Researcher: This site on a DUF4031 domain-containing protein mixes prolines and other nonpolar residues with charges of both signs. An antibody Fv has to cover the greasy parts without burying a charge unpartnered.

The target sequence is: MTVYIDPPAWPGHGRMWSHLVSDASFDELHAFAARLGVPRRAFERDHYDIPEHRYADAVRAGAVEVGSREVVRLLRAAGLRRRKGRAQRRSS

The starting Fv, numbered sequentially along each chain, is: VH: QVQLVQSGAEVKKPGSSVKVSCKASGYTSTFSYISWVRQAPGQGLEYLGIIYLYSSFTNYNEKFKGRVTITADKSTSTAYMELSSLRSEDTAVYYCARSGYYYRNSEYNKIVWGQGTMVTVSS VL: DVVMTQSPLSLPVTLGQPASISCRSSQSLQYDDGANGLYWFQQRPGQSPRRLIYEGSKRDSGVPDRFSGSGSGTDFTLKISRVEAEDVGVYYCMQSYNYPRTFGQGTKLEIK

Backbone model:
């Protein structure tokens, strides 16, 4: 079981973001995010949104750096992919 | 290791455009971004904009009202900044700067600057 | 846009003495986790800028430990514990909290 993160190259709310995902389960992802100190409200359908300034913290905590295509491939292979329009909306 | 080499000095007339290049030498990763900054003679630094190479996302300083365009050609490891409708106030040294965010790479969170390109706008 | 204000704009210092440069932002630069989106740059005469400090207080690789950054929110300080001849130049703060990134006016450090 491994947690993965893509480059912080995706804009939102005046900042840049990465996506943090698990190749195994949302339970693993939630546990990893909790150790990182990232709140549950940052969870969006099938990933956590990680701001650019926290990217290095996630890698230090054990997240494996991958490309964004690989994130999608990993989610699909694990059966965890949740697309927009079907998933819960991000809340503050 | 990575060096940024910018194109040579340019003298331009008001109303024209300039396109400054910024070429990375050595092996480079798309897990990086390139910022453009300028400095008028005797003045401070001014941010123009940024391109994230991985996503091709760009963001510009709105002060320039759409006159600035930043692009990249990954096949030549070259970024470009184009400034149109030049004015005498655009006379400055233009710098590119590159930083990487691949944590396990020796280039992580290191900023490399180009040597600067003088652009002079005069009649 | 976030406005960055530096003081002093000119800083004559005696060799071996401390120097302190202030930077204030028009809005908080502090993220929810307490980190700050603020950088300090040095530009020596005739050279490209060089980053000294990132995230308000973290020294960049190869930066001497006589340089330190402190502060949070809207008020930040760059300190040089003992000024050396090589420290002559202009110092800039820059916020990276929001786009566009914006610089302070610069502080010219000179040896008197």
């Amino acid at each position: 079981m491994t947690v993965y993160i893509d480059p912080p190259a995706w804009p939102g709310h005046g900042r840049m973001w990465s996506h943090l995902v698990s190749d195994a389960s949302f339970d693993e992802l939630h546990a990893f995010a909790a150790r990182l100190g990232v709140p549950r409200r940052a969870f969006e359908r099938d990933h956590y949104d990680i701001p650019e300034h926290r990217y290095a913290d996630a890698v230090r905590a054990g997240a494996v750096e991958v490309g964004s295509r690989e994130v999608v491939r990993l989610l699909r292979a694990a059966g965890l992919r949740r697309r927009k329009g079907r998933a819960q909306r991000r809340s503050s | 290791q990575v060096q940024l080499v910018q194109s040579g000095a340019e003298v331009k007339k008001p109303g024209s455009s300039v396109k400054v290049s910024c070429k990375a030498s050595g092996y480079t990763s798309t897990f990086s971004y390139i910022s453009w900054v300028r400095q008028a003679p005797g003045q401070g630094l001014e941010y123009l904009g940024i391109i994230y190479l991985y996503s091709s996302f760009t963001n510009y300083n709105e002060k320039f009202k759409g006159r600035v365009t930043i692009t990249a050609d990954k096949s030549t490891s070259t970024a470009y900044m184009e400034l149109s409708s030049l004015r005498s106030e655009d006379t400055a040294v233009y710098y590119c700067a590159r930083s990487g965010y691949y944590y396990r790479n020796s280039e992580y969170n290191k900023i490399v600057w180009g040597q600067g390109t003088m652009v002079t706008v005069s009649s | 846009d976030v406005v960055m204000t530096q003081s002093p704009l000119s800083l004559p210092v005696t060799l071996g003495q401390p120097a302190s440069i202030s930077c204030r932002s028009s809005q908080s630069l502090q993220y929810d986790d307490g980190a700050n989106g603020l950088y300090w740059f040095q530009q020596r005469p005739g050279q490209s800028p060089r980053r000294l400090i990132y995230e308000g207080s973290k020294r960049d690789s190869g930066v001497p430990d006589r340089f330190s950054g402190s502060g949070s929110g809207t008020d930040f300080t760059l300190k040089i514990s003992r000024v050396e001849a090589e420290d002559v130049g202009v110092y800039y703060c820059m916020q990276s909290y929001n786009y566009p990134r914006t610089f302070g006016q610069g502080t010219k450090l000179e040896i008197k």

Modeller: Every structure and outcome here comes from comparing computed predictions, not from measurement.

Researcher: Does combining heavy-chain F31V, S55M and R104N with light-chain E55R sacrifice binding strength?

Modeller: Yes, predicted strength falls sharply. In the parent sequence, the best design so far, heavy-chain Phe31 rests on target Pro7, and heavy-chain Ser55 hydrogen-bonds to the backbone of target Ala9. Methionine's side chain cannot replace that bond. The other replaced residues only graze the target. No reliable pose emerges, so the cause stays uncertain.

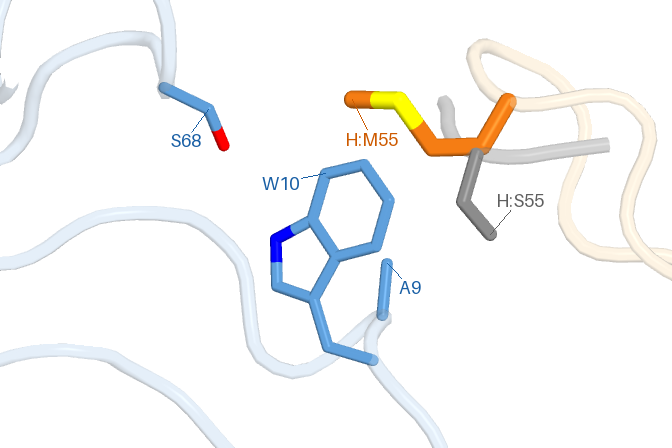
Heavy-chain S55M is overlaid on the parent's pose near target Ala9, Trp10 and Ser68, with the old side chain gray, the new orange and target residues blue. Here and below, any dashes link polar atoms that lie close in one sampled model; the text follows the consensus of the predictions, so the two can differ.

Researcher: Would heavy-chain Y52W and Y101W with light-chain Y31S and Y97D bind weaker or stronger?

Modeller: Much weaker, the prediction says. The original heavy-chain Tyr52 hydrogen-bonds to target Glu52, heavy-chain Tyr101 covers target Pro7 and Pro8, and both light-chain tyrosines meet target Arg15. Tryptophans may crowd the site while the shorter residues leave gaps, but the design cannot be placed confidently.

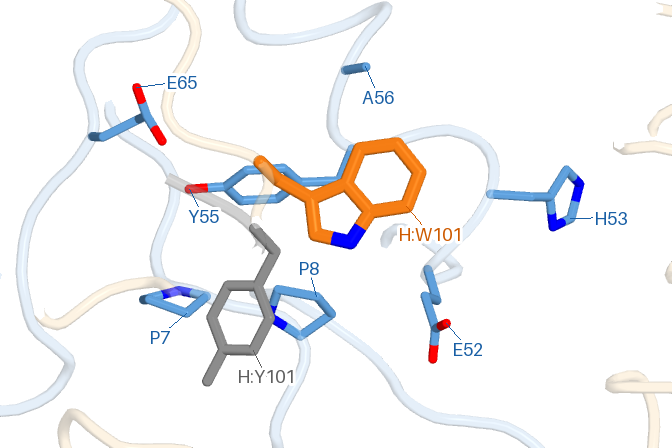
Heavy-chain Y101W is shown near target Pro7, Pro8, Glu52 and Tyr55.

Researcher: Do heavy-chain F31N, G100P and Y103S with light-chain N98Q improve binding, or are they a liability?

Modeller: Together they are a large predicted liability, with no dependable pose. The parent's heavy-chain Tyr103 lies along a target helix at Ala56, Val59 and Arg60. Serine cannot span that surface, and proline may distort CDR-H3, though neither effect is isolated.

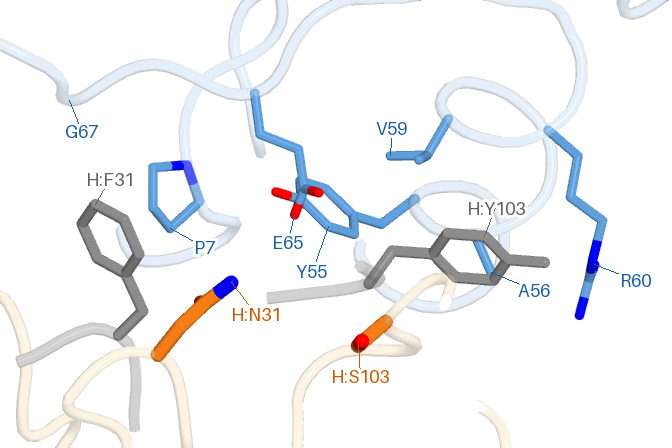
Heavy-chain Y103S and F31N appear with target Pro7, Ala56, Val59 and Arg60.

Researcher: Do heavy-chain F31V, F57M and R104N with light-chain N98Y reduce the binder's hold?

Modeller: Yes, the modelled hold is greatly reduced. The parent's heavy-chain Phe57 sits against target Pro11 and Met16, and heavy-chain Phe31 against target Pro7. Aromatic faces suit proline rings, so losing both may matter, but the new arrangement is unresolved.

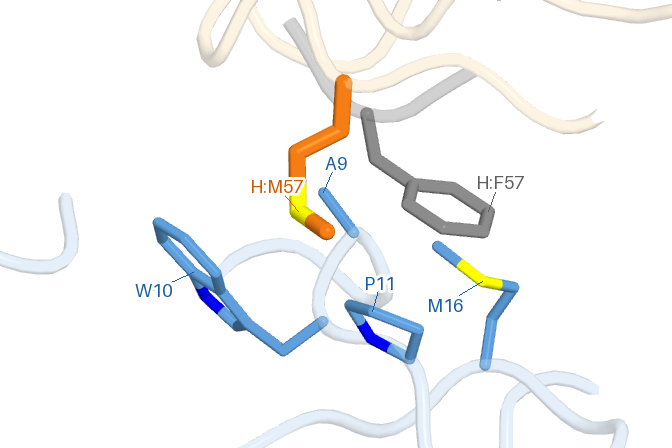
Heavy-chain F57M is overlaid on the parent's pose beside target Pro11 and Met16.

Researcher: Do heavy-chain Y52K and R104K with light-chain Y97D and Y99L make it stick better?

Modeller: No, predicted binding is far worse. The design removes tyrosines that hydrogen-bond to target Glu52 and Arg15 and flank target Met16. Without a trustworthy pose, I cannot divide the blame.

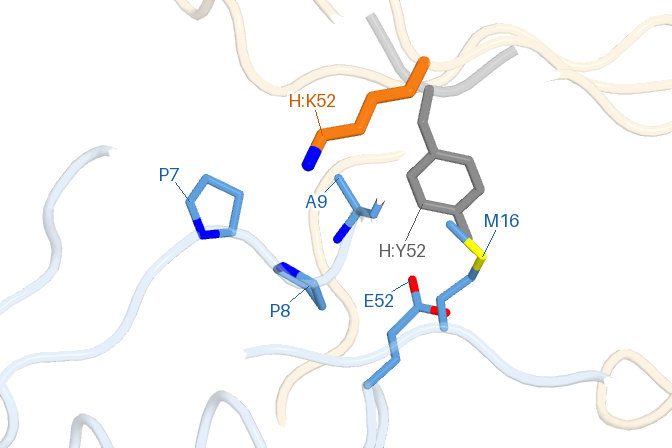
Heavy-chain Y52K is overlaid on the parent's pose near target Ala9, Met16 and Glu52.

Researcher: Do heavy-chain Y54R and Y102F sacrifice strength?

Modeller: Yes, a large loss is predicted, and the pose is uncertain. The parent's heavy-chain Tyr54, in CDR-H2, touches target Pro7, Ala9 and Trp10 and hydrogen-bonds to the backbone of target Ser68. Flexible, charged arginine may fit there poorly, although heavy-chain Tyr102, beside target Glu65, also loses its hydroxyl.

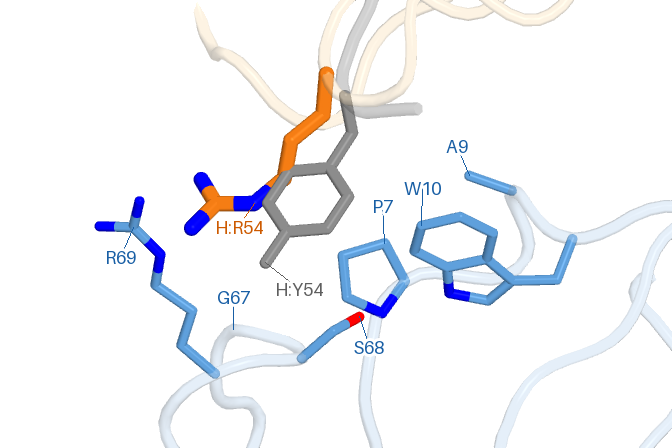
Heavy-chain Y54R is overlaid on the parent's pose near target Pro7, Trp10 and Ser68.

Researcher: Would light-chain D33L bind weaker or stronger than the parent sequence?

Modeller: Weaker, by prediction. This CDR-L1 aspartate hydrogen-bonds to target His53 and forms a salt bridge with target Arg54. Leucine merely leans on that arginine, and heavy-chain Tyr103 loses its packing against target Arg60. The spot appears to prefer a complementary charge.

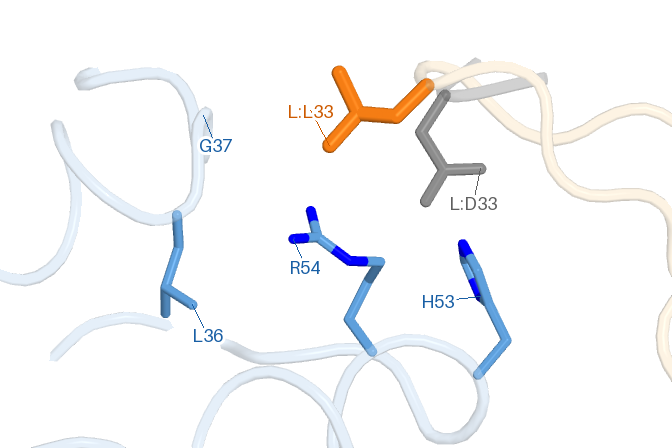
Light-chain D33L is shown beside target His53 and Arg54.

Researcher: Are heavy-chain F31M and Y54T an improvement or a liability?

Modeller: A predicted liability. Both replaced rings contact target Pro7, and threonine is probably too short to reach the backbone of target Ser68. No convincing pose is available to check that.

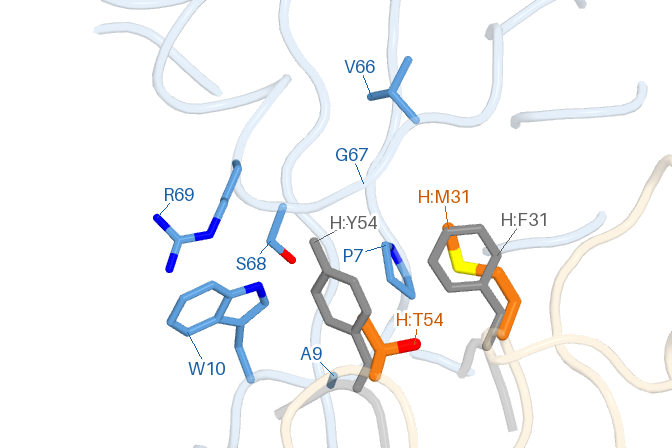
Heavy-chain Y54T and F31M appear with target Pro7, Trp10 and Ser68.

Researcher: Does light-chain Y99L alone loosen the hold?

Modeller: No, the computed hold becomes firmer, and this becomes the parent sequence. Leucine keeps the tyrosine's contact with target Met16, while its backbone gains a hydrogen bond to that of target Gly14. The smaller side chain may let CDR-L3 settle against this loop. Its earlier failure in a group evidently hides a useful change.

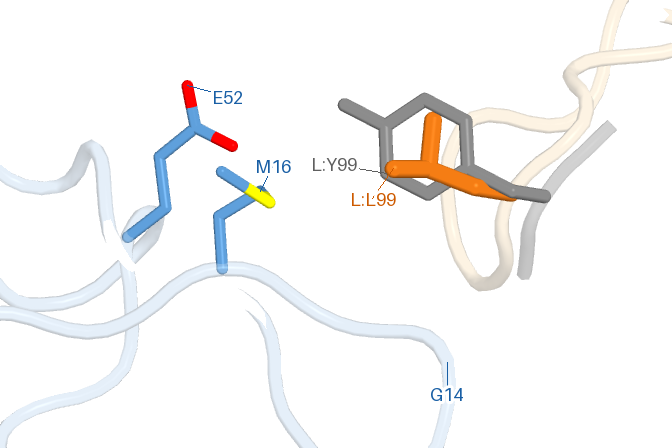
Light-chain Y99L is shown with target Gly14, Met16 and Glu52.

Researcher: Do heavy-chain Y33K and Y101F make it stick better?

Modeller: Yes, predicted binding improves, and both carry forward. Heavy-chain Tyr33 only brushes target Glu52, whereas lysine forms a salt bridge with it. Heavy-chain Phe101 still covers target Pro7 and Pro8 without the hydroxyl. The charge pair is a plausible reason, but the changes are not separated.

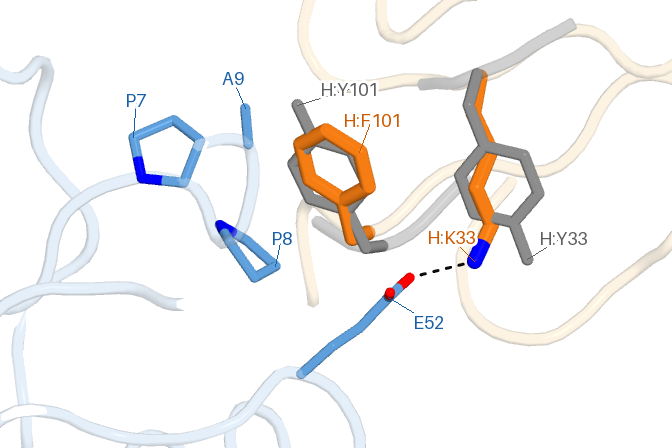
Heavy-chain Y101F and Y33K appear with target Pro7, Pro8 and Glu52.

Researcher: Do heavy-chain F31L, Y52A, S55I and F101V sacrifice strength?

Modeller: Yes, expected strength drops steeply, with no reliable pose. The design strips aromatic rings from around target Pro7, Pro8 and Met16, and removes hydroxyls that bond to target Glu52 and Ala9. Being nonpolar is probably no substitute for that shape and polarity.

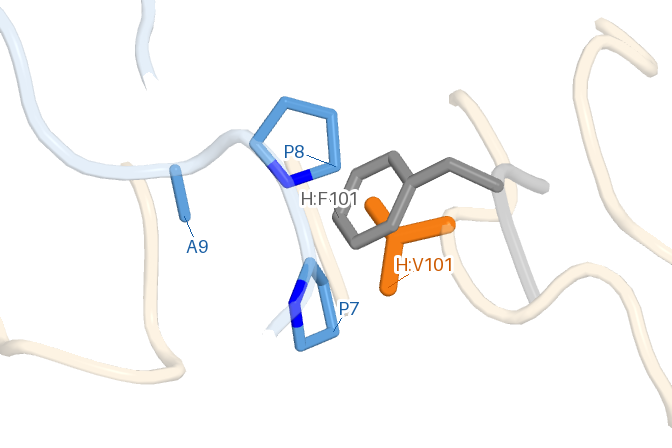
Heavy-chain F101V is shown near target Pro7, Pro8 and Ala9.

Researcher: Would heavy-chain Y52K with light-chain N98D bind weaker or stronger?

Modeller: Far weaker, as modelled. Light-chain Asn98 only skims the target, while heavy-chain Tyr52 lies against target Ala9, Met16 and Glu52, hydrogen-bonding to the last. Lysine could pair with that acid but probably cannot replace the ring. The pose is unresolved, and the new aspartate may contribute.

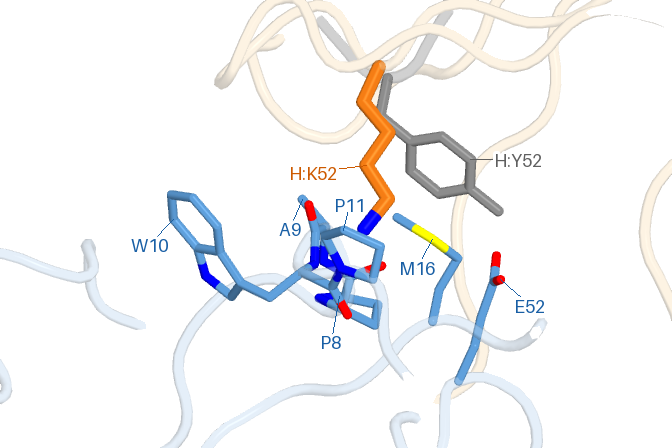
Heavy-chain Y52K is overlaid on the parent's pose among target Ala9, Met16 and Glu52.

Researcher: Does heavy-chain F31N alone reduce the hold?

Modeller: No, the predicted hold is about the same. Asparagine in CDR-H1 still touches target Pro7 and adds a hydrogen bond to target Tyr55, perhaps offsetting the lost ring. The parent sequence stays as it is.

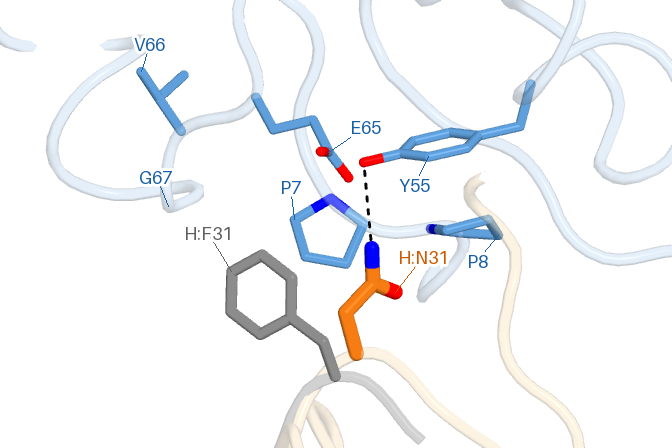
Heavy-chain F31N is shown beside target Pro7 and Tyr55.

Researcher: Do heavy-chain F31N and I34V with light-chain A35V and N98Q make it stick better?

Modeller: Yes, modelled binding improves, and all four join the parent sequence. Heavy-chain Asn31 again bonds to target Tyr55. Light-chain Val35 and Gln98 turn glancing contacts into packing against target His53 and Gly14, respectively, while heavy-chain Val34 makes no lasting contact. Heavy-chain Phe101 now reaches target Glu52 and Tyr55, although the CDR-H2 tyrosines give up packing around target Ala9 and Trp10. Since F31N alone is neutral, the gain presumably needs at least one of its companions.

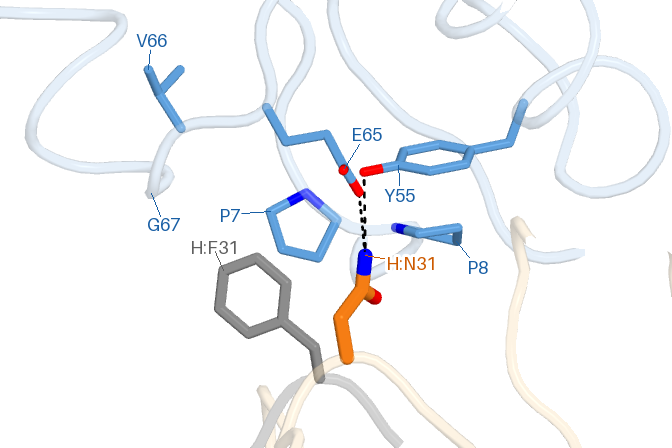
Heavy-chain F31N appears with target Pro7, Pro8 and Tyr55.

Researcher: Does light-chain L99I sacrifice strength?

Modeller: Yes, predicted strength declines. Isoleucine touches target Gly14 but loses the backbone hydrogen bond. Light-chain Gln98 also loses its packing there, and light-chain Arg101 loses a salt bridge with target Glu52, although CDR-H2 regains contact with target Ala9 and Trp10. Branching close to the backbone may shift CDR-L3, and leucine stays.

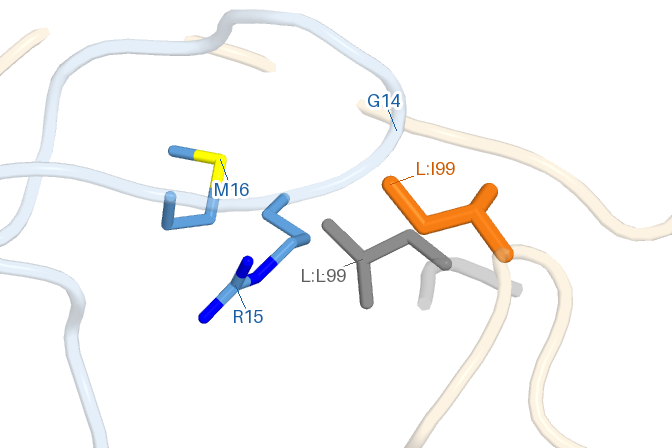
Light-chain L99I is shown with target Gly14, Arg15 and Met16.

Researcher: Would heavy-chain Y52F with light-chain L99I bind weaker or stronger?

Modeller: Much weaker, the prediction says. Phenylalanine keeps the packing but cannot hydrogen-bond to target Glu52, and the light-chain Arg101 salt bridge is again absent. Isoleucine retains the backbone bond to target Gly14 here, yet the loss exceeds that of L99I alone, suggesting that the tyrosine's hydroxyl matters.

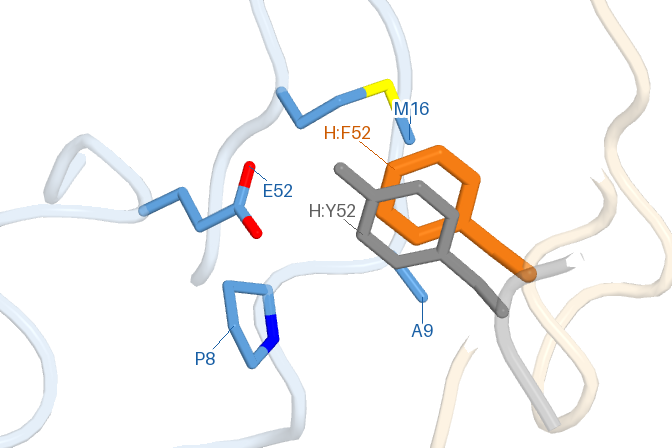
Heavy-chain Y52F is shown near target Ala9, Met16 and Glu52.

Researcher: Which design is best overall?

Modeller: The one carrying heavy-chain F31N, Y33K, I34V and Y101F with light-chain A35V, N98Q and Y99L. It has a confidently modelled interface and is predicted to bind far better than the start.

Its sequence is: VH: QVQLVQSGAEVKKPGSSVKVSCKASGYTSTNSKVSWVRQAPGQGLEYLGIIYLYSSFTNYNEKFKGRVTITADKSTSTAYMELSSLRSEDTAVYYCARSGFYYRNSEYNKIVWGQGTMVTVSS VL: DVVMTQSPLSLPVTLGQPASISCRSSQSLQYDDGVNGLYWFQQRPGQSPRRLIYEGSKRDSGVPDRFSGSGSGTDFTLKISRVEAEDVGVYYCMQSYQLPRTFGQGTKLEIK

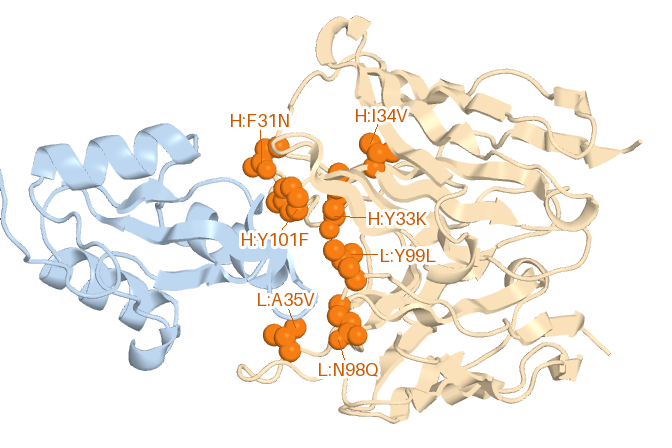
The final complex shows the target pale blue, the binder pale orange and side chains differing from the start as orange spheres.

Researcher: What does this target want from a binder?

Modeller: The predictions favor partners for its charges. Target Glu52 takes a hydroxyl from heavy-chain Tyr52 and positive charges from heavy-chain Lys33 and light-chain Arg101. Target Arg41 and Arg54 pair with light-chain Asp32 and Asp33.

They also favor aromatic rings at heavy-chain positions 52, 54, 57 and 101 over the target's prolines and Met16, with heavy-chain Tyr102 along the helix. Heavy-chain position 31 accepts asparagine in place of a ring. Light-chain Val35 fits against target His53, and light-chain Leu99 allows backbone pairing with target Gly14.

They disfavor trading light-chain Asp33 for leucine, putting isoleucine at light-chain position 99 and, judging from combined changes, replacing heavy-chain Tyr52 or Tyr54 or removing several interface rings at once.